# Refining an antibody against a BppU N-terminal domain-containing protein

We began with an antibody Fv that lay across the strands and loops of its target, a BppU N-terminal domain-containing protein. Every structure and binding outcome here was computed, and none was measured.

Target: MSNFVFKRGDTFNLNLQLVDMDDALQYPANDVRRAIDLTGYTFTSQVKTLDGTAVATLTCAVLNQSTQKGWLNVKSEASTAAWPLGLCQMDIKAVVSGTTQHTETLTFQVIDGVTA

Starting design: VH: QVQLVESGGGVVRPGRSLRLSCAASGFTFSKFEMNWVRQAPGKGLEWVAYISFNGKYKYYRDSVKGRFTISRDDSKNTLYLQMNSLRTEDTAVYYCARGPQSFGDRLIRAMGMDVWGLGTTVTVSS VL: DIVMTQSPLSLSVTPGEPASISCRSSQSLQYGDAPPFLDWYLQKPGHSPQLLIYLASNRLSGVPDRFSGSGSGTEYTLKISRVEAEDVGVYYCMQDYQIPYTFGQGTKLEIK

A model of the two together, with the target as the first chain:
């Protein structure tokens, strides 16, 4: 079962926020005001087929940390029209202060659209 | 395949207790926030309780505070809702629902509740 | 608590025609210029709810592109460009901007 369906040729664009779960913060857990200053983070992301064949390198953009603190945009700047049909996977790799972490792998199904 | 399955519902009289369980499979349960959401017969959806991925934070709707306790056992991939001092207005289908994913010691916020269980029915009647 | 108000509460649509559902929040669901924490869910008859749209406009896996979400601040809209028989059910908006999380009352979509 795929996690979502993506029509190739469409824009591939994800927005997400990182929040700090530190007990010392006065806000409820996962509150948007717990947003993390992403200054100093390096993010990379790739899309591959399930067997590991490279499909795309996604652009990871840290948004303005004074107005959109904690926000990351992950998108394909290149056209997705040539993406292979079938199951693909991606994750996001973060590096900060020498520590490397990856998100859970997101699996999705690439299909053709009806309208050309 | 990602799946949530609730159990433990039943018919009880007011003032009694029930414990609901939610068995998770197909994902790393310990990395996710979890929720309980309920739906009274013929009514809309109502959020009930939240537990953080690390278990440190638990929040409840006001009408259940002090009576309900959310908990998780990551070794068993199971979410729980202990419901004490049940009232007739607690009659509902109870759903467990998966919340945001953790990322190291941080939380990734985008979706609210992307995976839902099938629900378990709790009926509180005299 | 953030109050979520949906309109209409019931909608009857001829197959192939568009549908539009509004959701209003009692306060902003966005911090500054950030994306709003507003979800749309569909509960088909006899089934559990399923997420359709998150962050007001992002479609979840398996959701057809005839569904689209928009809005900002306190005003949000779900549109179905061409309603199909499988779209029947109750649609809920929900905010996860802050605890307690709250749902709208629901909008029942039926086929004429």
């Amino acid at each position: 079962m795929s996690n979502f369906v993506f029509k190739r040729g469409d824009t591939f664009n994800l927005n997400l926020q990182l929040v700090d779960m530190d007990d010392a913060l006065q806000y409820p857990a996962n509150d948007v005001r717990r947003a993390i200053d992403l200054t100093g983070y390096t993010f990379t992301s790739q899309v591959k087929t399930l067997d590991g064949t490279a499909v795309a390198t996604l652009t990871c953009a840290v948004l303005n940390q004074s107005t959109q603190k904690g926000w990351l945009n992950v998108k394909s700047e290149a056209s997705t029209a040539a993406w292979p049909l079938g199951l693909c996977q991606m994750d996001i790799k973060a590096v900060v202060s020498g520590t490397t972490q990856h998100t859970e792998t997101l699996t999705f199904q690439v299909i053709d659209g009806v309208t050309a | 395949q990602v799946q949530l399955v609730e159990s433990g519902g039943g018919v009880v009289r007011p003032g009694r207790s029930l414990r609901l369980s939610c068995a998770a499979s197909g994902f790393t349960f310990s990395k996710f926030e979890m929720n309980w959401v309920r739906q009274a017969p013929g009514k809309g959806l109502e959020w009930v309780a939240y537990i953080s991925f690390n278990g440190k934070y638990k929040y409840y709707r006001d009408s259940v505070k002090g009576r309900f306790t959310i908990s998780r056992d990551d070794s068993k991939n199971t979410l729980y809702l202990q419901m004490n001092s049940l009232r007739t207005e607690d009659t509902a289908v109870y759903y467990c629902a998966r919340g945001p994913q953790s990322f190291g010691d941080r939380l990734i916020r985008a979706m609210g509740m992307d995976v839902w269980g099938l629900g378990t029915t709790v009926t509180v009647s005299s | 608590d953030i109050v979520m108000t949906q309109s209409p509460l019931s909608l009857s649509v001829t197959p192939g025609e568009p549908a539009s559902i509004s959701c209003r929040s009692s306060q902003s669901l966005q911090y500054g210029d950030a994306p709003p924490f507003l979800d749309w869910y569909l509960q088909k008859p006899g089934h559990s709810p399923q997420l359709l749209i998150y962050l007001a406009s992002n479609r979840l896996s398996g959701v057809p592109d005839r569904f689209s979400g928009s809005g900002s601040g306190t005003e949000y809209t779900l549109k179905i460009s061409r309603v199909e028989a499988e779209d029947v059910g109750v649609y809920y908006c929900m905010q996860d901007y802050q605890i307690p999380y709250t749902f709208g009352q629901g909008t029942k979509l039926e086929i004429k």

Numbering ran sequentially along each chain. In CDR-H3, heavy-chain L107 and R109 paired their backbones with target V19 and Q17, like a neighbouring strand. CDR-H2 met the target loop around M21 and D23, CDR-L1 gathered around target V32 and W71, and CDR-L2 reached the target's N-terminal strand. Each step was made on the template, meaning the best design so far, and compared with it.

## Step 1: light-chain P35F

Light-chain P35, in CDR-L1, rested against target W71. When P35F was introduced, predicted binding improved.

The phenylalanine kept W71 and also reached target N15 and L63. Its ring probably covered a largely hydrophobic patch that proline was too small to span. F35 joined the template.

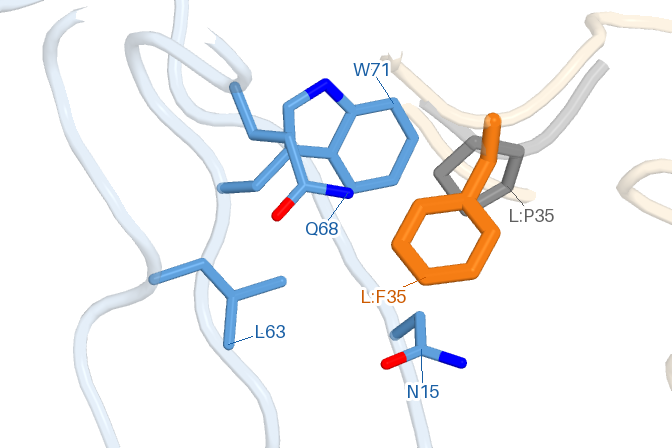
Light-chain P35F, with the old side chain gray, the new one orange, and target N15, L63, Q68 and W71 blue. Here and below, any dashes link polar atoms that lie close in one sampled model; the description keeps to bonds found in a majority of the models.

## Step 2: heavy-chain K56R and light-chain S61L

Heavy-chain K56, in CDR-H2, formed a salt bridge with target D23. Light-chain S61, in CDR-L2, touched target F4 and hydrogen-bonded to the V5 backbone. The variant with K56R and S61L was predicted to bind better, and became the template.

Arginine preserved the salt bridge, while leucine gave up the hydrogen bond and settled among target F4, F6, F12 and F108. Burying that aromatic cluster was a plausible source of the gain, but neither substitution was tested alone.

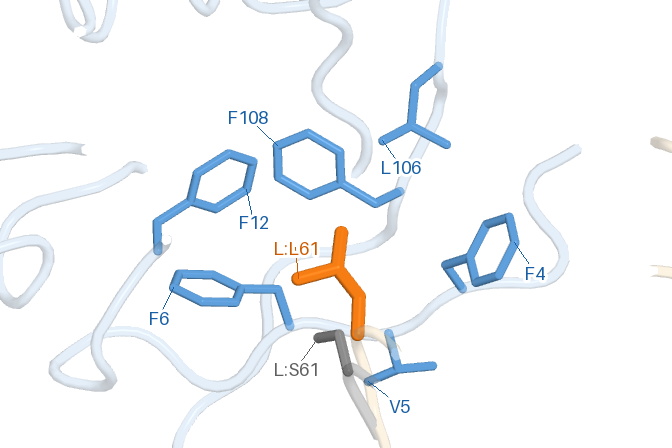
Light-chain S61L beside target F4, V5, F6, F12, L106 and F108.

## Step 3: heavy-chain G112D

Next came heavy-chain G112D, at a CDR-H3 glycine with no lasting target contact. The result was modelled to bind about as tightly as the template, which stayed unchanged.

Aspartate found no steady partner either, which may explain the indifference. Elsewhere, heavy-chain R106 lost a hydrogen bond to target Q101 without evident cost.

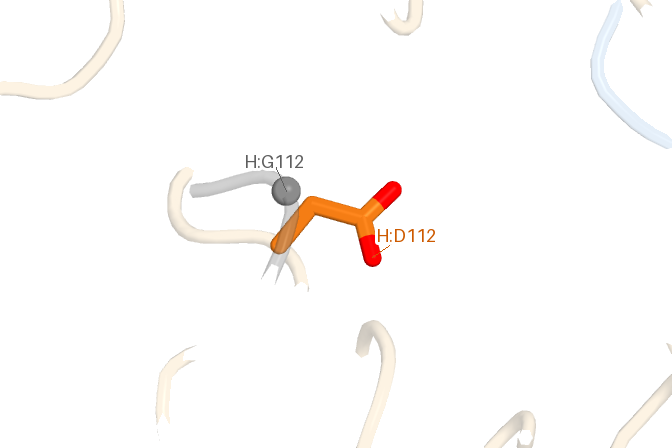
Heavy-chain G112D, with no target residue near enough to draw.

## Step 4: light-chain Y97L

Light-chain Y97, in CDR-L3, leaned on target V32. Introducing Y97L left predicted binding essentially unchanged, and it was not kept.

Leucine only grazed target N30 and V32, and light-chain Y101 lost its hydrogen bond to N30. The ring at position 97 apparently contributed little.

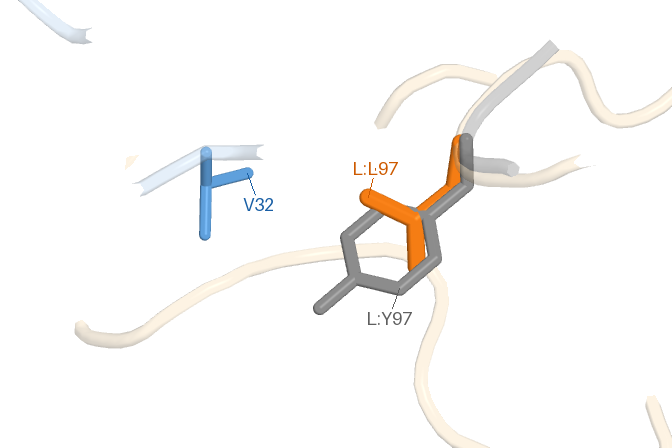
Light-chain Y97L next to target V32.

## Step 5: light-chain F35P

Light-chain F35P put proline back where phenylalanine touched target N15, L63 and W71. This variant was expected to bind worse, so F35 stayed.

Proline reached only W71, and several contacts shifted elsewhere. The reversal supported the inference that a broad side chain suited this patch.

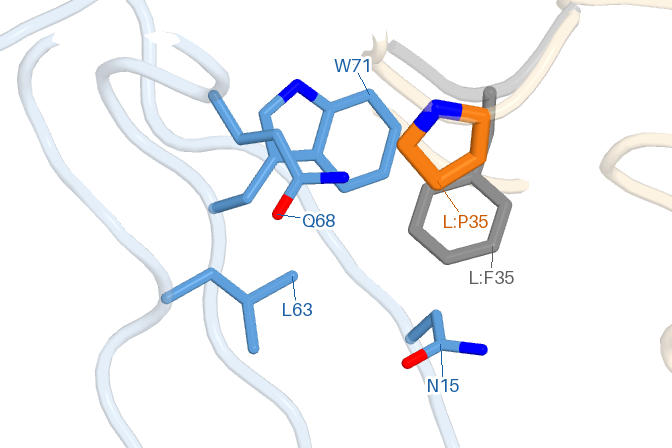
Light-chain F35P with target N15, L63, Q68 and W71.

## Step 6: light-chain Y97E

Light-chain Y97E replaced the tyrosine against target V32 with an acid. The resulting binder was computed to be about as tight as the template, and was set aside.

Glutamate merely brushed target N30 and V32. Tolerance of both leucine and a charge suggested that little depended on this side chain.

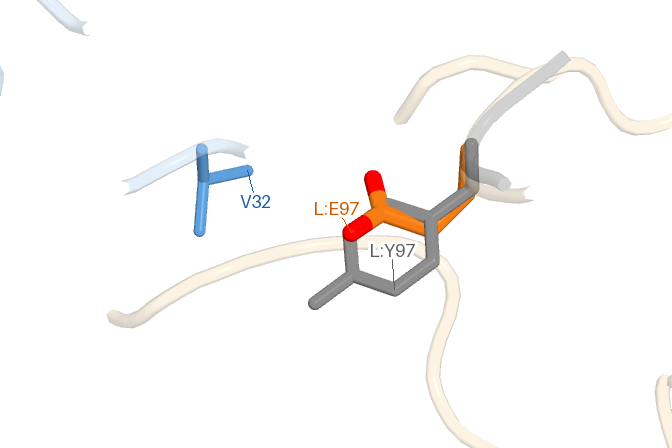
Light-chain Y97E next to target V32.

## Step 7: heavy-chain I108F

Heavy-chain I108 sat between the backbone-paired residues of CDR-H3, touching target L16. When I108F was introduced, predicted binding weakened, and isoleucine stayed.

The ring reached target L16, L18 and T103, while hydrogen bonds disappeared between heavy-chain D105 and target M21, and between heavy-chain R106 and target Q101. Perhaps its bulk strained the loop, though the contacts did not settle the cause. Touching more of the target was no guarantee of a better fit.

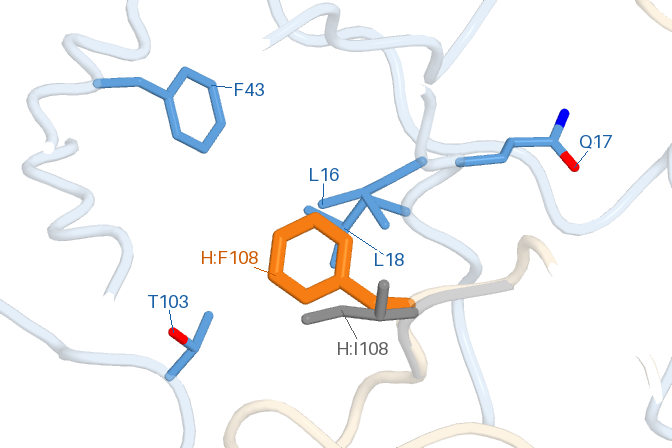
Heavy-chain I108F among target L16, Q17, L18, F43 and T103.

## Step 8: heavy-chain F103L

Heavy-chain F103, also in CDR-H3, contacted target L18, A94, Q101, H102 and T103. The F103L variant was predicted to bind better, and became the template.

Leucine kept only target Q101, H102 and T103. The hydrogen bonds lost in step 7 vanished here too, so their loss alone was unlikely to explain that setback. A smaller side chain may have fitted more comfortably, but the contacts did not account for the gain.

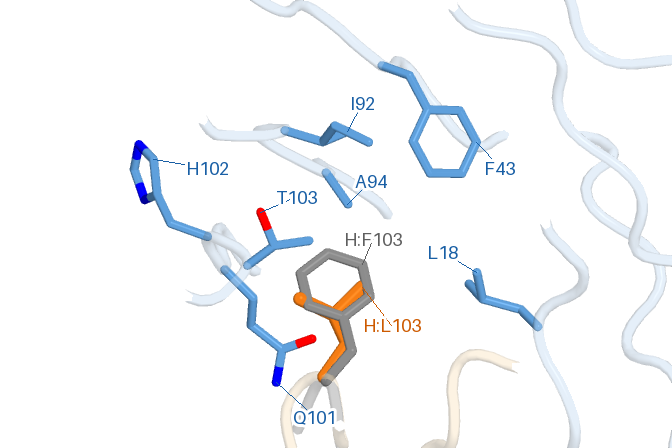
Heavy-chain F103L near target L18, A94, Q101, H102 and T103.

## Step 9: heavy-chain L107H and R109I

Heavy-chain L107H and R109I came together. Besides pairing with the target strand, L107 touched target V19 and M21, while R109 touched V19 and N30 and hydrogen-bonded to the N30 backbone. The result was a far looser binder in the prediction, and was discarded.

Both backbone pairings were gone. Histidine now met target I36 and Y41, isoleucine met target L16, and CDR-H2 lost contacts with target A29. CDR-H3 had probably slipped out of register, though neither substitution could be blamed individually.

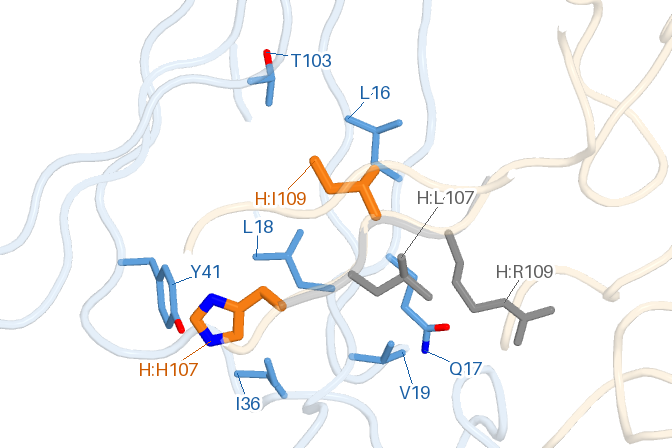
Heavy-chain L107H and R109I with target L16, Q17, L18, V19, I36 and Y41.

## Step 10: light-chain A34D

Light-chain A34, in CDR-L1, lay against target W71. With A34D introduced, computed binding was essentially unchanged, and alanine stayed.

Aspartate kept that contact and added a hydrogen bond to W71. The cost of stripping water from a carboxylate may have cancelled the benefit.

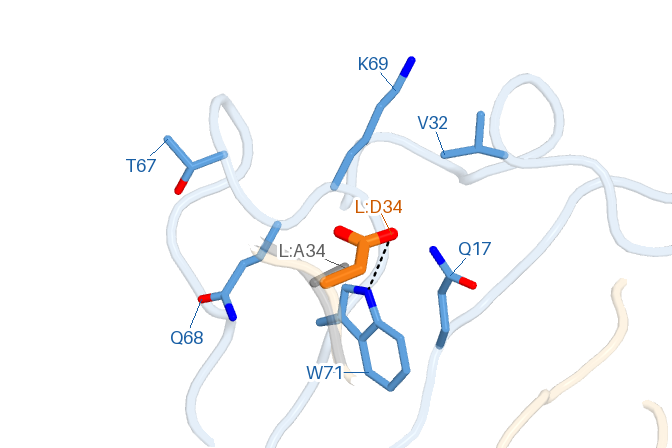
Light-chain A34D near target Q17, V32, T67, Q68, K69 and W71.

## Step 11: light-chain Y97L

Light-chain Y97L returned, now on the template carrying heavy-chain L103, where the tyrosine still touched target V32. The variant was expected to bind about equally, and was not adopted.

This time leucine held the V32 contact, again suggesting that the position did not need an aromatic ring.

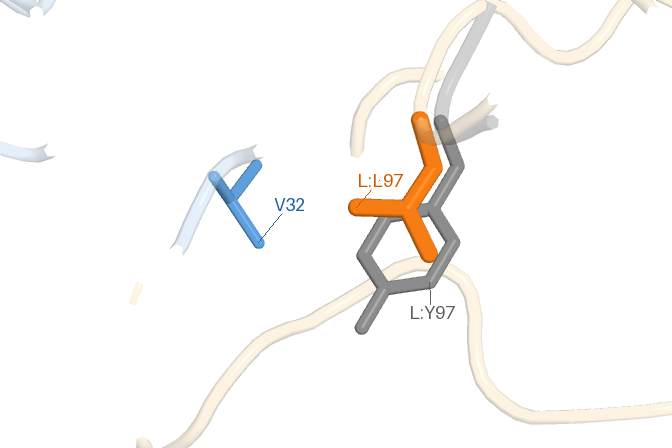
Light-chain Y97L beside target V32.

## Step 12: heavy-chain D114K

Heavy-chain D114K reversed a charge near the base of CDR-H3, where aspartate only skimmed target F4. The resulting binder was predicted to be looser than the template, so D114 stayed.

Lysine made fuller contact with F4, while heavy-chain V2 lost a hydrogen bond to target N3. The aspartate may have helped hold the loop's shape, but the contacts offered no clear explanation.

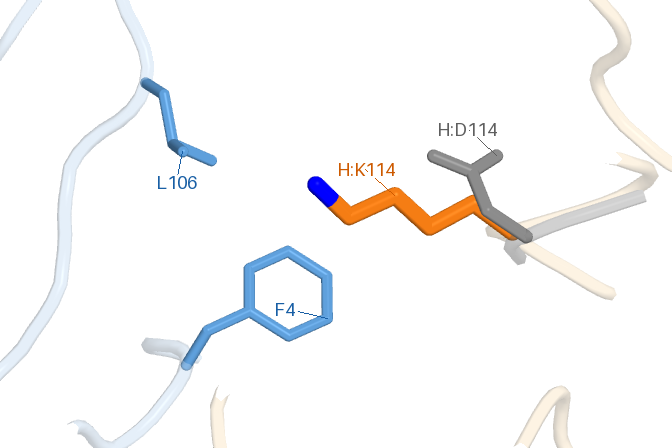
Heavy-chain D114K with target F4 and L106.

## Step 13: heavy-chain I108L

Heavy-chain I108L changed the branching of the side chain against target L16. Its introduction left modelled binding about the same, and the template stood.

Leucine touched target L18 instead, while CDR-L3 lost contacts with target V32 and N30. Alongside step 7, this suggested that the site accepted a medium aliphatic residue more readily than a ring.

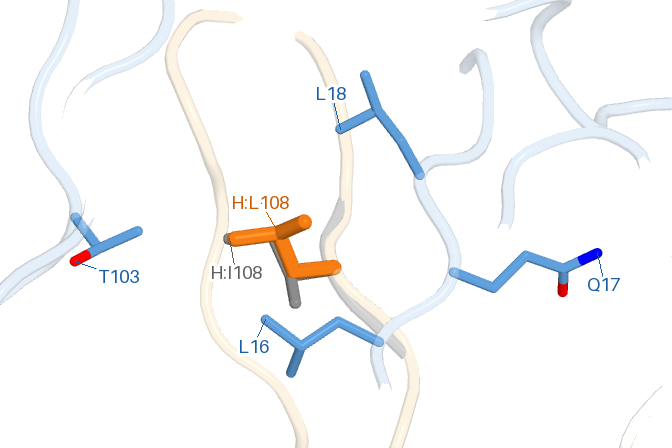
Heavy-chain I108L among target L16, Q17, L18 and T103.

## Step 14: light-chain D33T

Light-chain D33, in CDR-L1, hydrogen-bonded through its backbone to target Q68. The D33T variant was predicted to bind about equally, and was not carried forward.

Threonine lost that bond and made only glancing contact with target T67, so this edge of the interface probably mattered little.

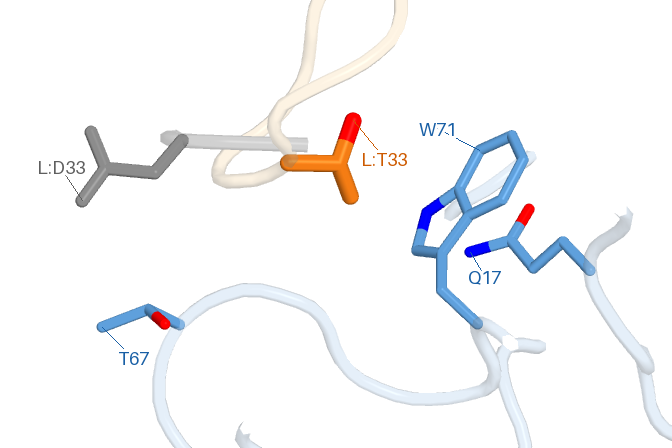
Light-chain D33T near target Q17, T67 and W71.

## Step 15: heavy-chain Y57K and L107K

Heavy-chain Y57K and L107K were evaluated together. Y57, in CDR-H2, touched target M21 and A29 and hydrogen-bonded to D23, while L107 paired with target V19 and contacted M21. The result was computed to bind about as tightly as the template, and neither substitution was kept.

Heavy-chain K57 lost the tyrosine's contacts and sat near target R34, another positive charge. Heavy-chain K107 kept the pairing and both contacts, presumably using its long hydrocarbon stem much like leucine, and added a hydrogen bond to target N30. Heavy-chain D105 also regained its backbone bond to target M21. Gains and losses may have balanced.

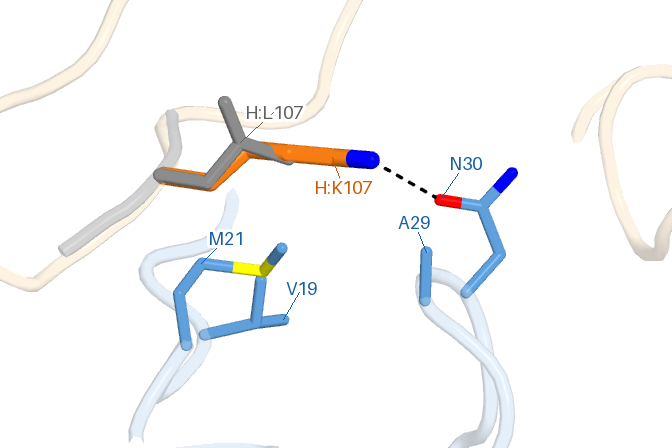
Heavy-chain L107K with target V19, M21, A29 and N30.

## The resulting design and the target's preferences

The best design carried light-chain P35F and S61L with heavy-chain K56R and F103L. It was predicted to bind far better than the start, with a confidently modelled interface.

Final design: VH: QVQLVESGGGVVRPGRSLRLSCAASGFTFSKFEMNWVRQAPGKGLEWVAYISFNGRYKYYRDSVKGRFTISRDDSKNTLYLQMNSLRTEDTAVYYCARGPQSLGDRLIRAMGMDVWGLGTTVTVSS VL: DIVMTQSPLSLSVTPGEPASISCRSSQSLQYGDAFPFLDWYLQKPGHSPQLLIYLASNRLLGVPDRFSGSGSGTEYTLKISRVEAEDVGVYYCMQDYQIPYTFGQGTKLEIK

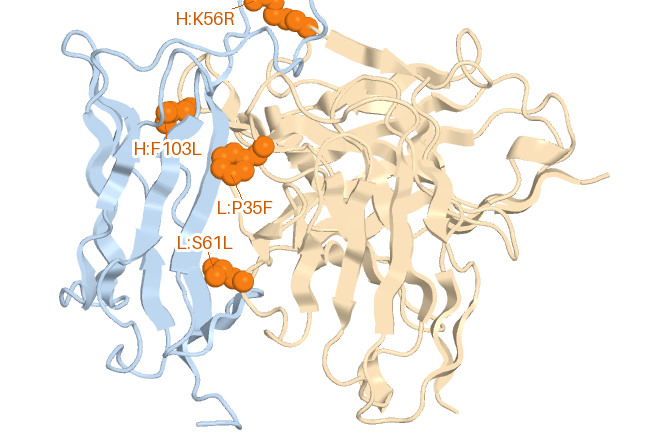
The whole final complex, with the target pale blue, the binder pale orange and side chains that differ from the start as orange spheres.

So what did this target want? The predictions favored a CDR-H3 whose backbone at heavy-chain 107 and 109 stayed paired with target V19 and Q17. Leucine and arginine served there, and lysine at 107 preserved the pairing in a double substitution. They also favored medium aliphatic residues over phenylalanine at heavy-chain 103 and 108.

Around that core, they favored an aromatic ring at light-chain 35, against target N15, L63 and W71. They also favored, as a pair, leucine at light-chain 61 in the target's phenylalanine cluster and arginine at heavy-chain 56 opposite target D23. Light-chain 33, 34 and 97 and heavy-chain 112 tolerated the substitutions tried, without benefit.

The changes to avoid, by these predictions, were proline at light-chain 35, phenylalanine at heavy-chain 108, lysine at heavy-chain 114 and, above all, heavy-chain L107H with R109I, which undid the strand pairing.